Researcher: The target is a CopG family ribbon-helix-helix protein from a Nitrososphaerales archaeon, possibly just one domain of it: MVKKFISISLPKDIVDRIDMIIKAGTLGYDSRPEFIKESVRKRLSELGHESGQTVRPFRIWDVTVDRVTIFDEMINRWVNIFIKEGVMTCELDRSEDCVHTKFVVEIPEVIAQFKRMGWKLPR

The starting design is a 68-residue minibinder: GSEPLRYFLEAVEKYLSPEERRRAARRLEEMAEIAKGDPHNRRVYNYLLRRHGRAIKELKEAERRAAQ

The two are predicted to dock like this:
Amino acid sequence: MVKKFISISLPKDIVDRIDMIIKAGTLGYDSRPEFIKESVRKRLSELGHESGQTVRPFRIWDVTVDRVTIFDEMINRWVNIFIKEGVMTCELDRSEDCVHTKFVVEIPEVIAQFKRMGWKLPR
Amino acid sequence: GSEPLRYFLEAVEKYLSPEERRRAARRLEEMAEIAKGDPHNRRVYNYLLRRHGRAIKELKEAERRAAQ
Repeated sequence: MVKKFISISLPKDIVDRIDMIIKAGTLGYDSRPEFIKESVRKRLSELGHESGQTVRPFRIWDVTVDRVTIFDEMINRWVNIFIKEGVMTCELDRSEDCVHTKFVVEIPEVIAQFKRMGWKLPR
Repeated sequence: GSEPLRYFLEAVEKYLSPEERRRAARRLEEMAEIAKGDPHNRRVYNYLLRRHGRAIKELKEAERRAAQ
């Protein structure tokens, strides 16, 4: 198997900041290459360019303490996911466990809210 | 594309670059287009307008200033 690698140069001040994160250990990265590679993968995923073609069926439109509004590109419709006392209910699917709620539980702001309130994340 | 609408609109209050303003305006145009075909989407559109009304006004003002 033939792998093609290229070298890039980064400003010292950026690399020093990466080293501080690695040394602190709070984010679980063990090396500069690991941190950089994962950060780039995350950014490419946000732009829709990671590893081949990816269709993103849902886009986030609004996040509040009691509601998440996403757009479902498969049906061209906004979908509200209501949050009440740690329970998510999808308005469209009338369900606490559907493709839309599975997407919403992975949103960082939603995760942070559930932790702050002491609620268990839905499976 | 997967960021909540409020990230773009909250940035309006902090002197957005021209590129960020165009992206935010694009999202607002898309929001209006989504609303056209379906009464449910129209109701969600009205909710989003109420939710973000101040930021939308500030974006439009910033676009007017940039256009002179």

How does it sit?

Modeller: Every structure and binding outcome here is a computed prediction, with no assay behind it. The binder's second and third helices lie across the target's strands, around target W61, D62 and W78. Its first helix reaches target I60, W61, V63 and E109.

Researcher: What happens with D38W and V44A together?

Modeller: That mutant is a far poorer predicted binder, with no reliable placement on the target. In the parent, loop residue D38 only grazes target R77, while V44 in the third helix rests against target W78. Alanine may leave a gap there, but the bulky new tryptophan could also be responsible.

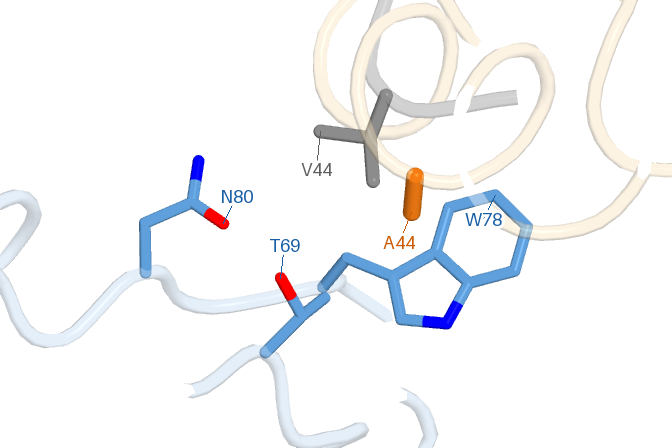
V44A near target T69, W78 and N80, with the old side chain gray, the new one orange and target residues blue. In every panel, a dashed line is a polar contact in that particular model; a bond that most other predictions lack is treated as absent in the text.

Researcher: And M31W with I34V, in the second helix?

Modeller: Predicted binding is far poorer, and the pose is uncertain. Binder M31 and I34 both touch target W61 and W78, and I34 also meets F71. Enlarging one and shortening the other plausibly spoils the fit to these rings, though their effects can't be separated.

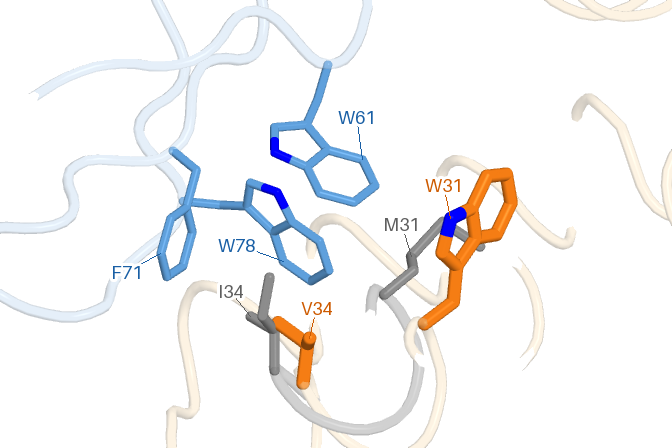
M31W and I34V beside target W61, F71 and W78.

Researcher: What about R22E with N46L?

Modeller: This is a better predicted binder and becomes the parent. Neither position, in the second and third helices respectively, holds a consistent target contact before or after. Binder L5 also loses its contact with target W61, and R6 its salt bridge to target E109, so the contacts don't explain the gain.

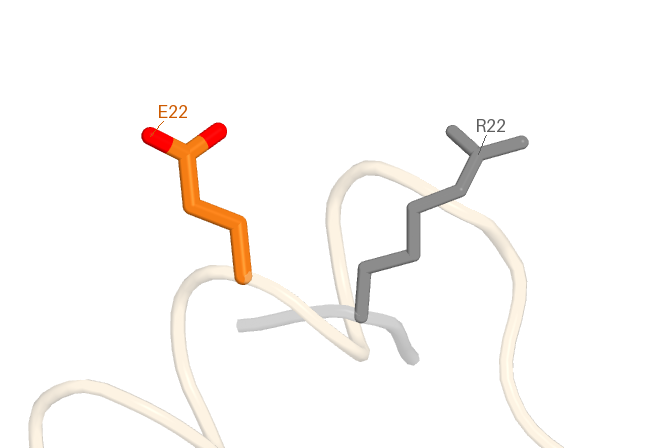
R22E, with no target residue near enough to draw.

Researcher: How does R51K fare in the third helix?

Modeller: It makes a far poorer predicted binder. Arginine forms a salt bridge with target D62 and lies against T64; lysine keeps the bridge but loses T64. Charge alone seems insufficient, and arginine's reach and broad, flat tip may matter.

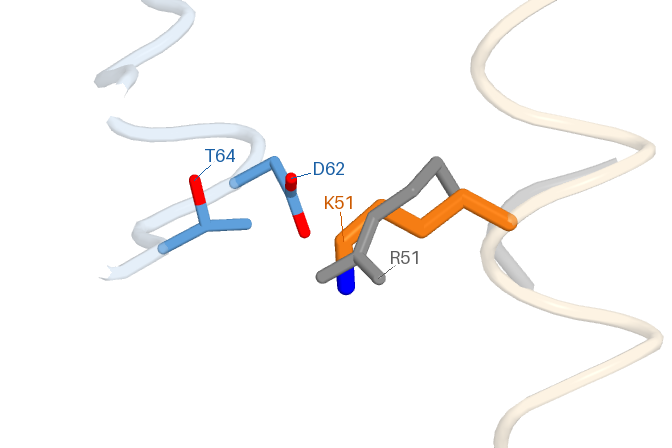
R51K beside target D62 and T64.

Researcher: And the same exchange in the second helix, R27K?

Modeller: Predicted binding is about the same, so the parent stays. Both side chains lean on target W61, a contact that the hydrocarbon stem of either can presumably supply.

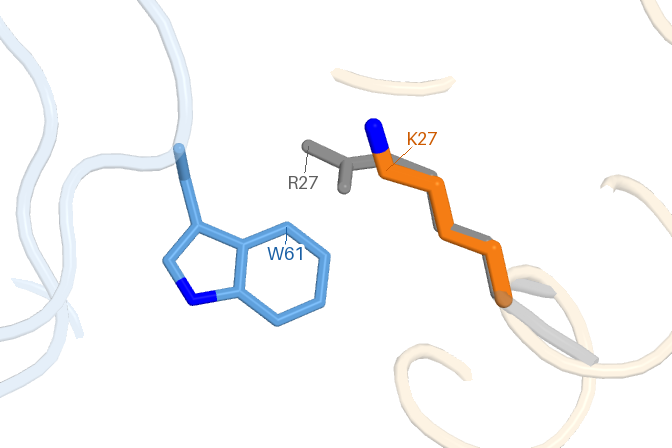
R27K beside target W61.

Researcher: What comes of M31Q with L48Y?

Modeller: A far poorer predicted binder, which can't be placed with confidence. In the parent, M31 touches target W61 and W78, and L48 in the third helix touches target D62 and W78. Both replacements bring polar groups to a largely nonpolar patch, and tyrosine adds bulk; either could do harm.

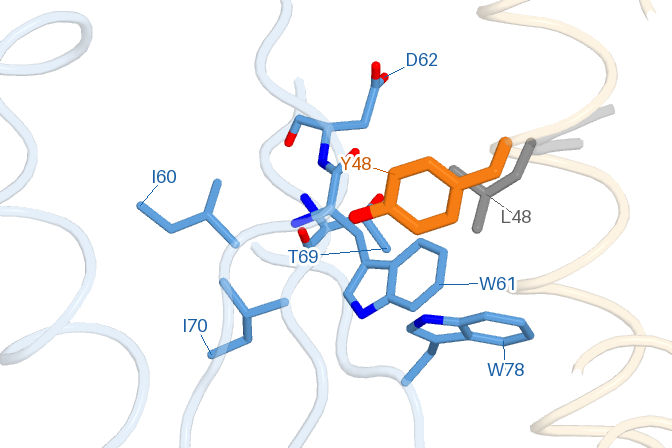
L48Y near target W61, D62, T69 and W78.

Researcher: Suppose V44L is combined with R51K.

Modeller: The mutant is predicted to bind far more poorly. Leucine keeps valine's contact with target W78, but K51 has no salt bridge and only brushes target D62 and T64. R51K was very costly alone, so this says little about leucine.

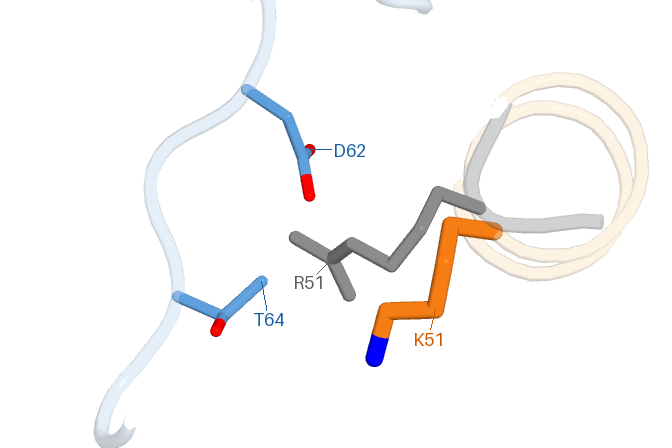
R51K beside target D62 and T64.

Researcher: What about A11V and Y47R?

Modeller: Together they give a poorer predicted binder. Position 11, in the first helix, stays off the interface. In the third helix, Y47 hydrogen-bonds to target D62 and rests against R67. Arginine still touches R67, but loses that bond and puts like charges together. That looks unfavorable, though A11V could also contribute.

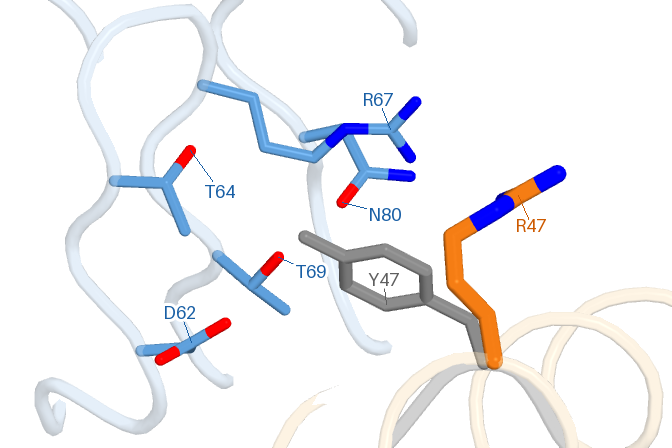
Y47R near target D62, T64 and R67.

Researcher: And L48Q by itself?

Modeller: It is a far poorer predicted binder. Glutamine keeps leucine's contact with target D62 but loses W78, and binder Y47's hydrogen bond to D62 goes too. I infer that this spot needs a nonpolar side chain against the tryptophan.

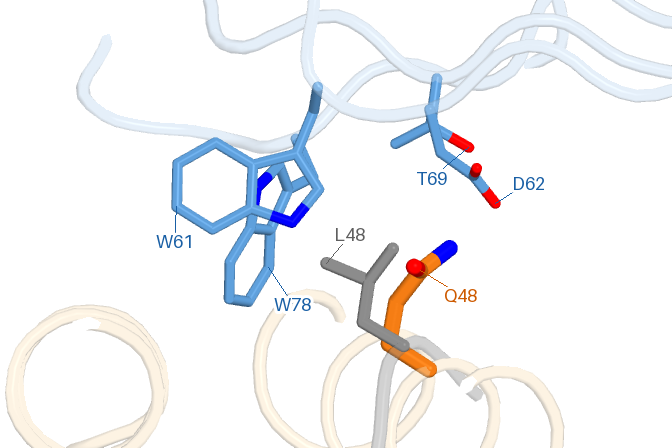
L48Q among target W61, D62, T69 and W78.

Researcher: How do E30A and I34W do in the second helix?

Modeller: Predicted binding is far poorer, with no dependable pose. The parent's E30 forms a salt bridge with target R59 and touches W61, while I34 sits against target F71 and W78. Alanine can't make that bridge, and tryptophan may crowd the rings, but neither replacement is isolated.

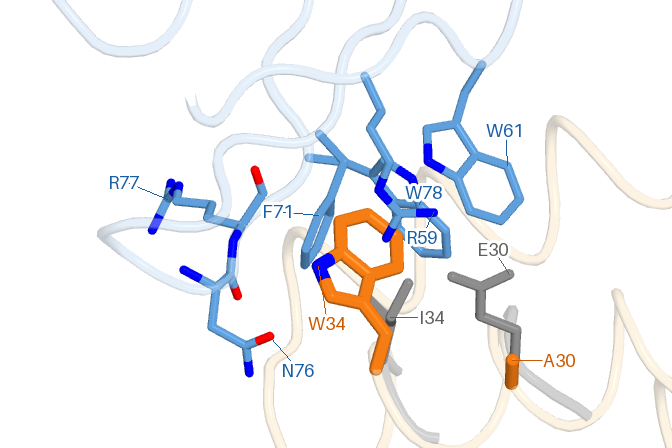
I34W and E30A near target R59, W61, F71 and W78.

Researcher: What does I34T do alone?

Modeller: It yields a far poorer predicted binder, again without a trustworthy pose. Threonine is branched like isoleucine but smaller and polar, so it probably covers target F71 and W78 less well.

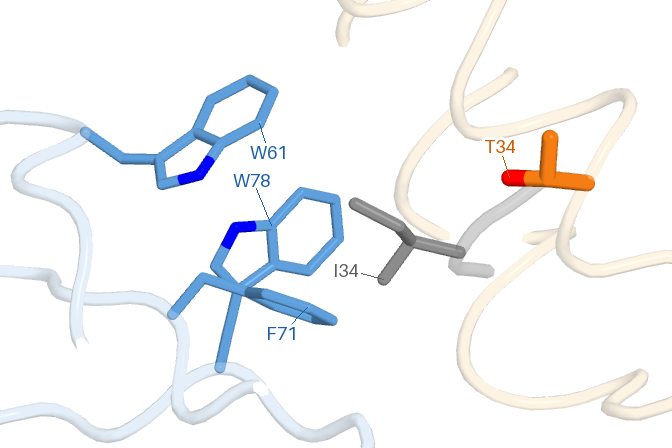
I34T beside target W61, F71 and W78.

Researcher: And H52F, in the third helix?

Modeller: That mutant is a better predicted binder and takes over as parent. Histidine hydrogen-bonded to target D62 in the starting design, but in the outgoing parent it merely skims target W61. Phenylalanine settles against W61, probably because its nonpolar ring suits the tryptophan surface better.

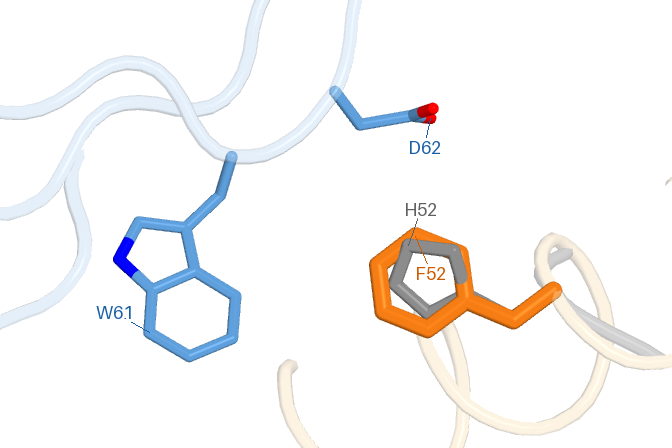
H52F beside target W61 and D62.

Researcher: What about K36Y with L48F?

Modeller: The pair makes a poorer predicted binder. Loop position 36 has no lasting target contact either way. F48 touches target W61, D62, T69 and W78, as leucine now does. Binder I34 gains contact with W61, but F52 loses it, and Y47 loses its bond to D62. The larger ring may displace its neighbors, although K36Y can't be excluded.

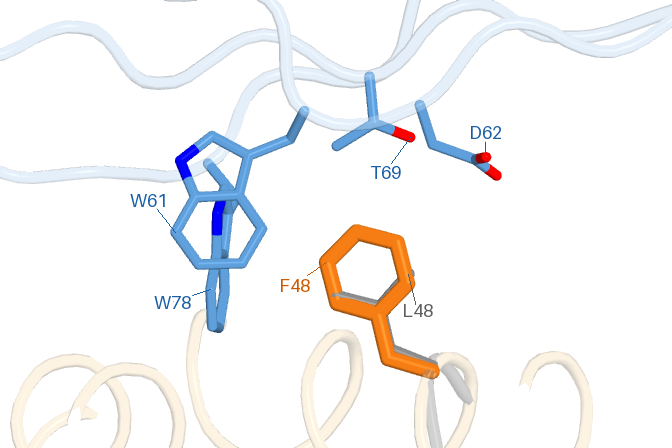
L48F among target W61, D62, T69 and W78.

Researcher: And V44Y with Y45K?

Modeller: This one is a far poorer predicted binder, and its placement is unresolved. Both original third-helix residues lie against target W78. Tyrosine may be too large at 44, or lysine a poor substitute for the ring at 45.

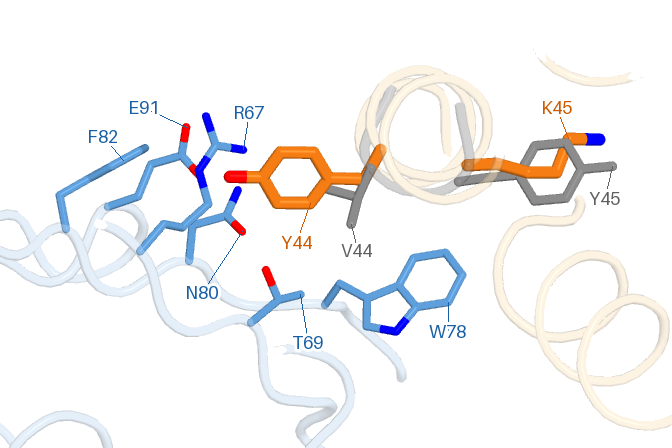
V44Y and Y45K near target T69, W78 and N80.

Researcher: What does E30F give?

Modeller: A comparable predicted binder, so the parent is unchanged. Phenylalanine gives up the salt bridge to target R59, keeps W61 and adds F71, while binder L48 loses contact with W61. The new nonpolar contact may offset those losses.

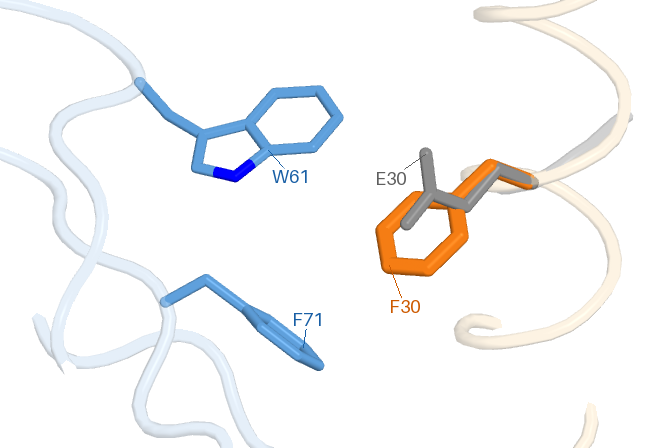
E30F beside target W61 and F71.

Researcher: How about Y45F?

Modeller: Predicted binding hardly changes, and the parent stays. Either ring lies against target W78, so the hydroxyl appears dispensable.

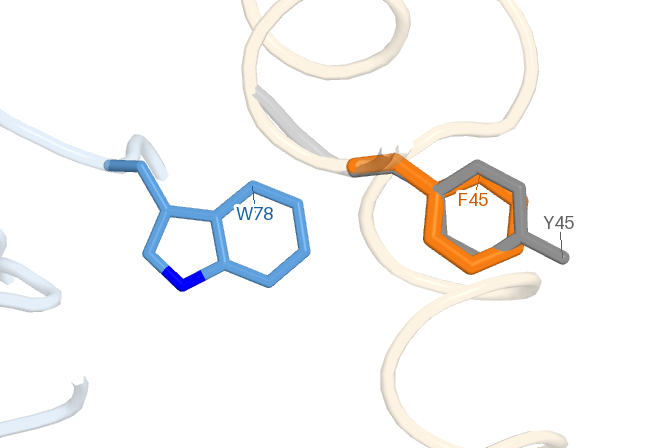
Y45F beside target W78.

Researcher: And Y47R with R54E?

Modeller: The mutant is neither a better nor a poorer predicted binder, and isn't kept. R47 again loses the bond to target D62 and sits against the like-charged R67. Position 54, in the third helix, makes no regular target contact. Either this parent tolerates R47, or R54E compensates.

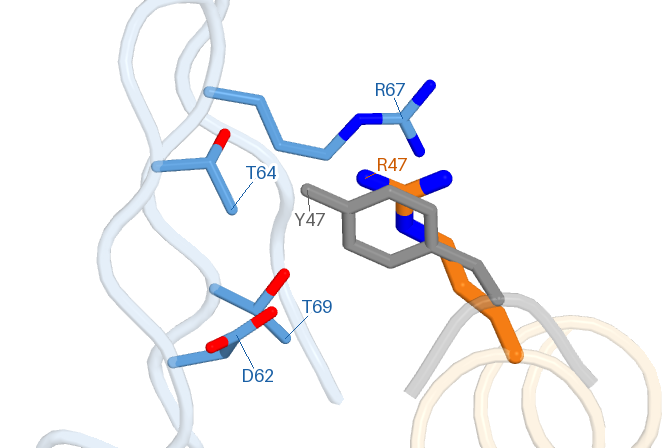
Y47R near target D62, T64, R67 and T69.

Researcher: What does R54E do alone?

Modeller: It leaves predicted binding about level, and the parent stands. Neither side chain engages the target, and there is no sign of a benefit that would mask harm from Y47R. The earlier loss with A11V and Y47R may therefore reflect A11V or the different parent.

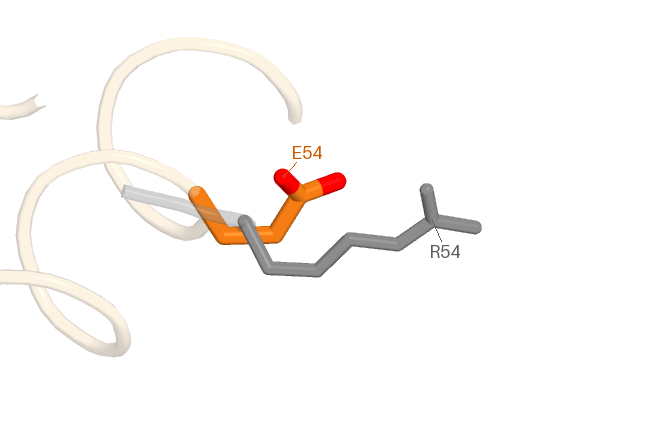
R54E, with no target residue near enough to draw.

Researcher: Which design comes out best overall?

Modeller: The one carrying R22E, N46L and H52F, a far better predicted binder than the start, with a confidently modelled interface: GSEPLRYFLEAVEKYLSPEERERAARRLEEMAEIAKGDPHNRRVYLYLLRRFGRAIKELKEAERRAAQ

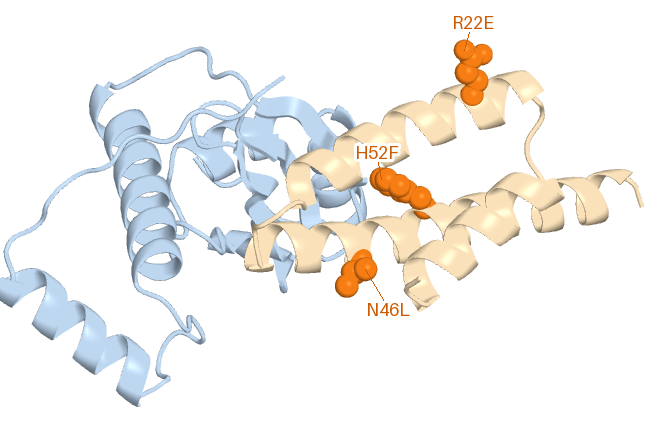
The final complex, with the target pale blue, the binder pale orange and side chains that differ from the start as orange spheres.

Researcher: So what does this target want from a binder?

Modeller: The predictions favor close nonpolar cover of target W61, F71 and W78 by the second and third helices. Binder I34 and L48 have the clearest support, since a polar replacement at either is very costly, and phenylalanine is favored over histidine at 52. M31 and V44 belong to the same patch, though they change only in pairs, and position 45 accepts tyrosine or phenylalanine.

Around that patch, the predictions favor arginine at binder position 51, against target D62 and T64. Binder H40 and N41 hydrogen-bond to the target backbone at W78, and N41 also at N76, but neither is varied. There is more freedom at 27, which takes lysine, at 30, which takes phenylalanine, and possibly at 47. The things to avoid are polar residues at 34 and 48, lysine at 51 and, less certainly, extra bulk at 31, 34, 44 and 48.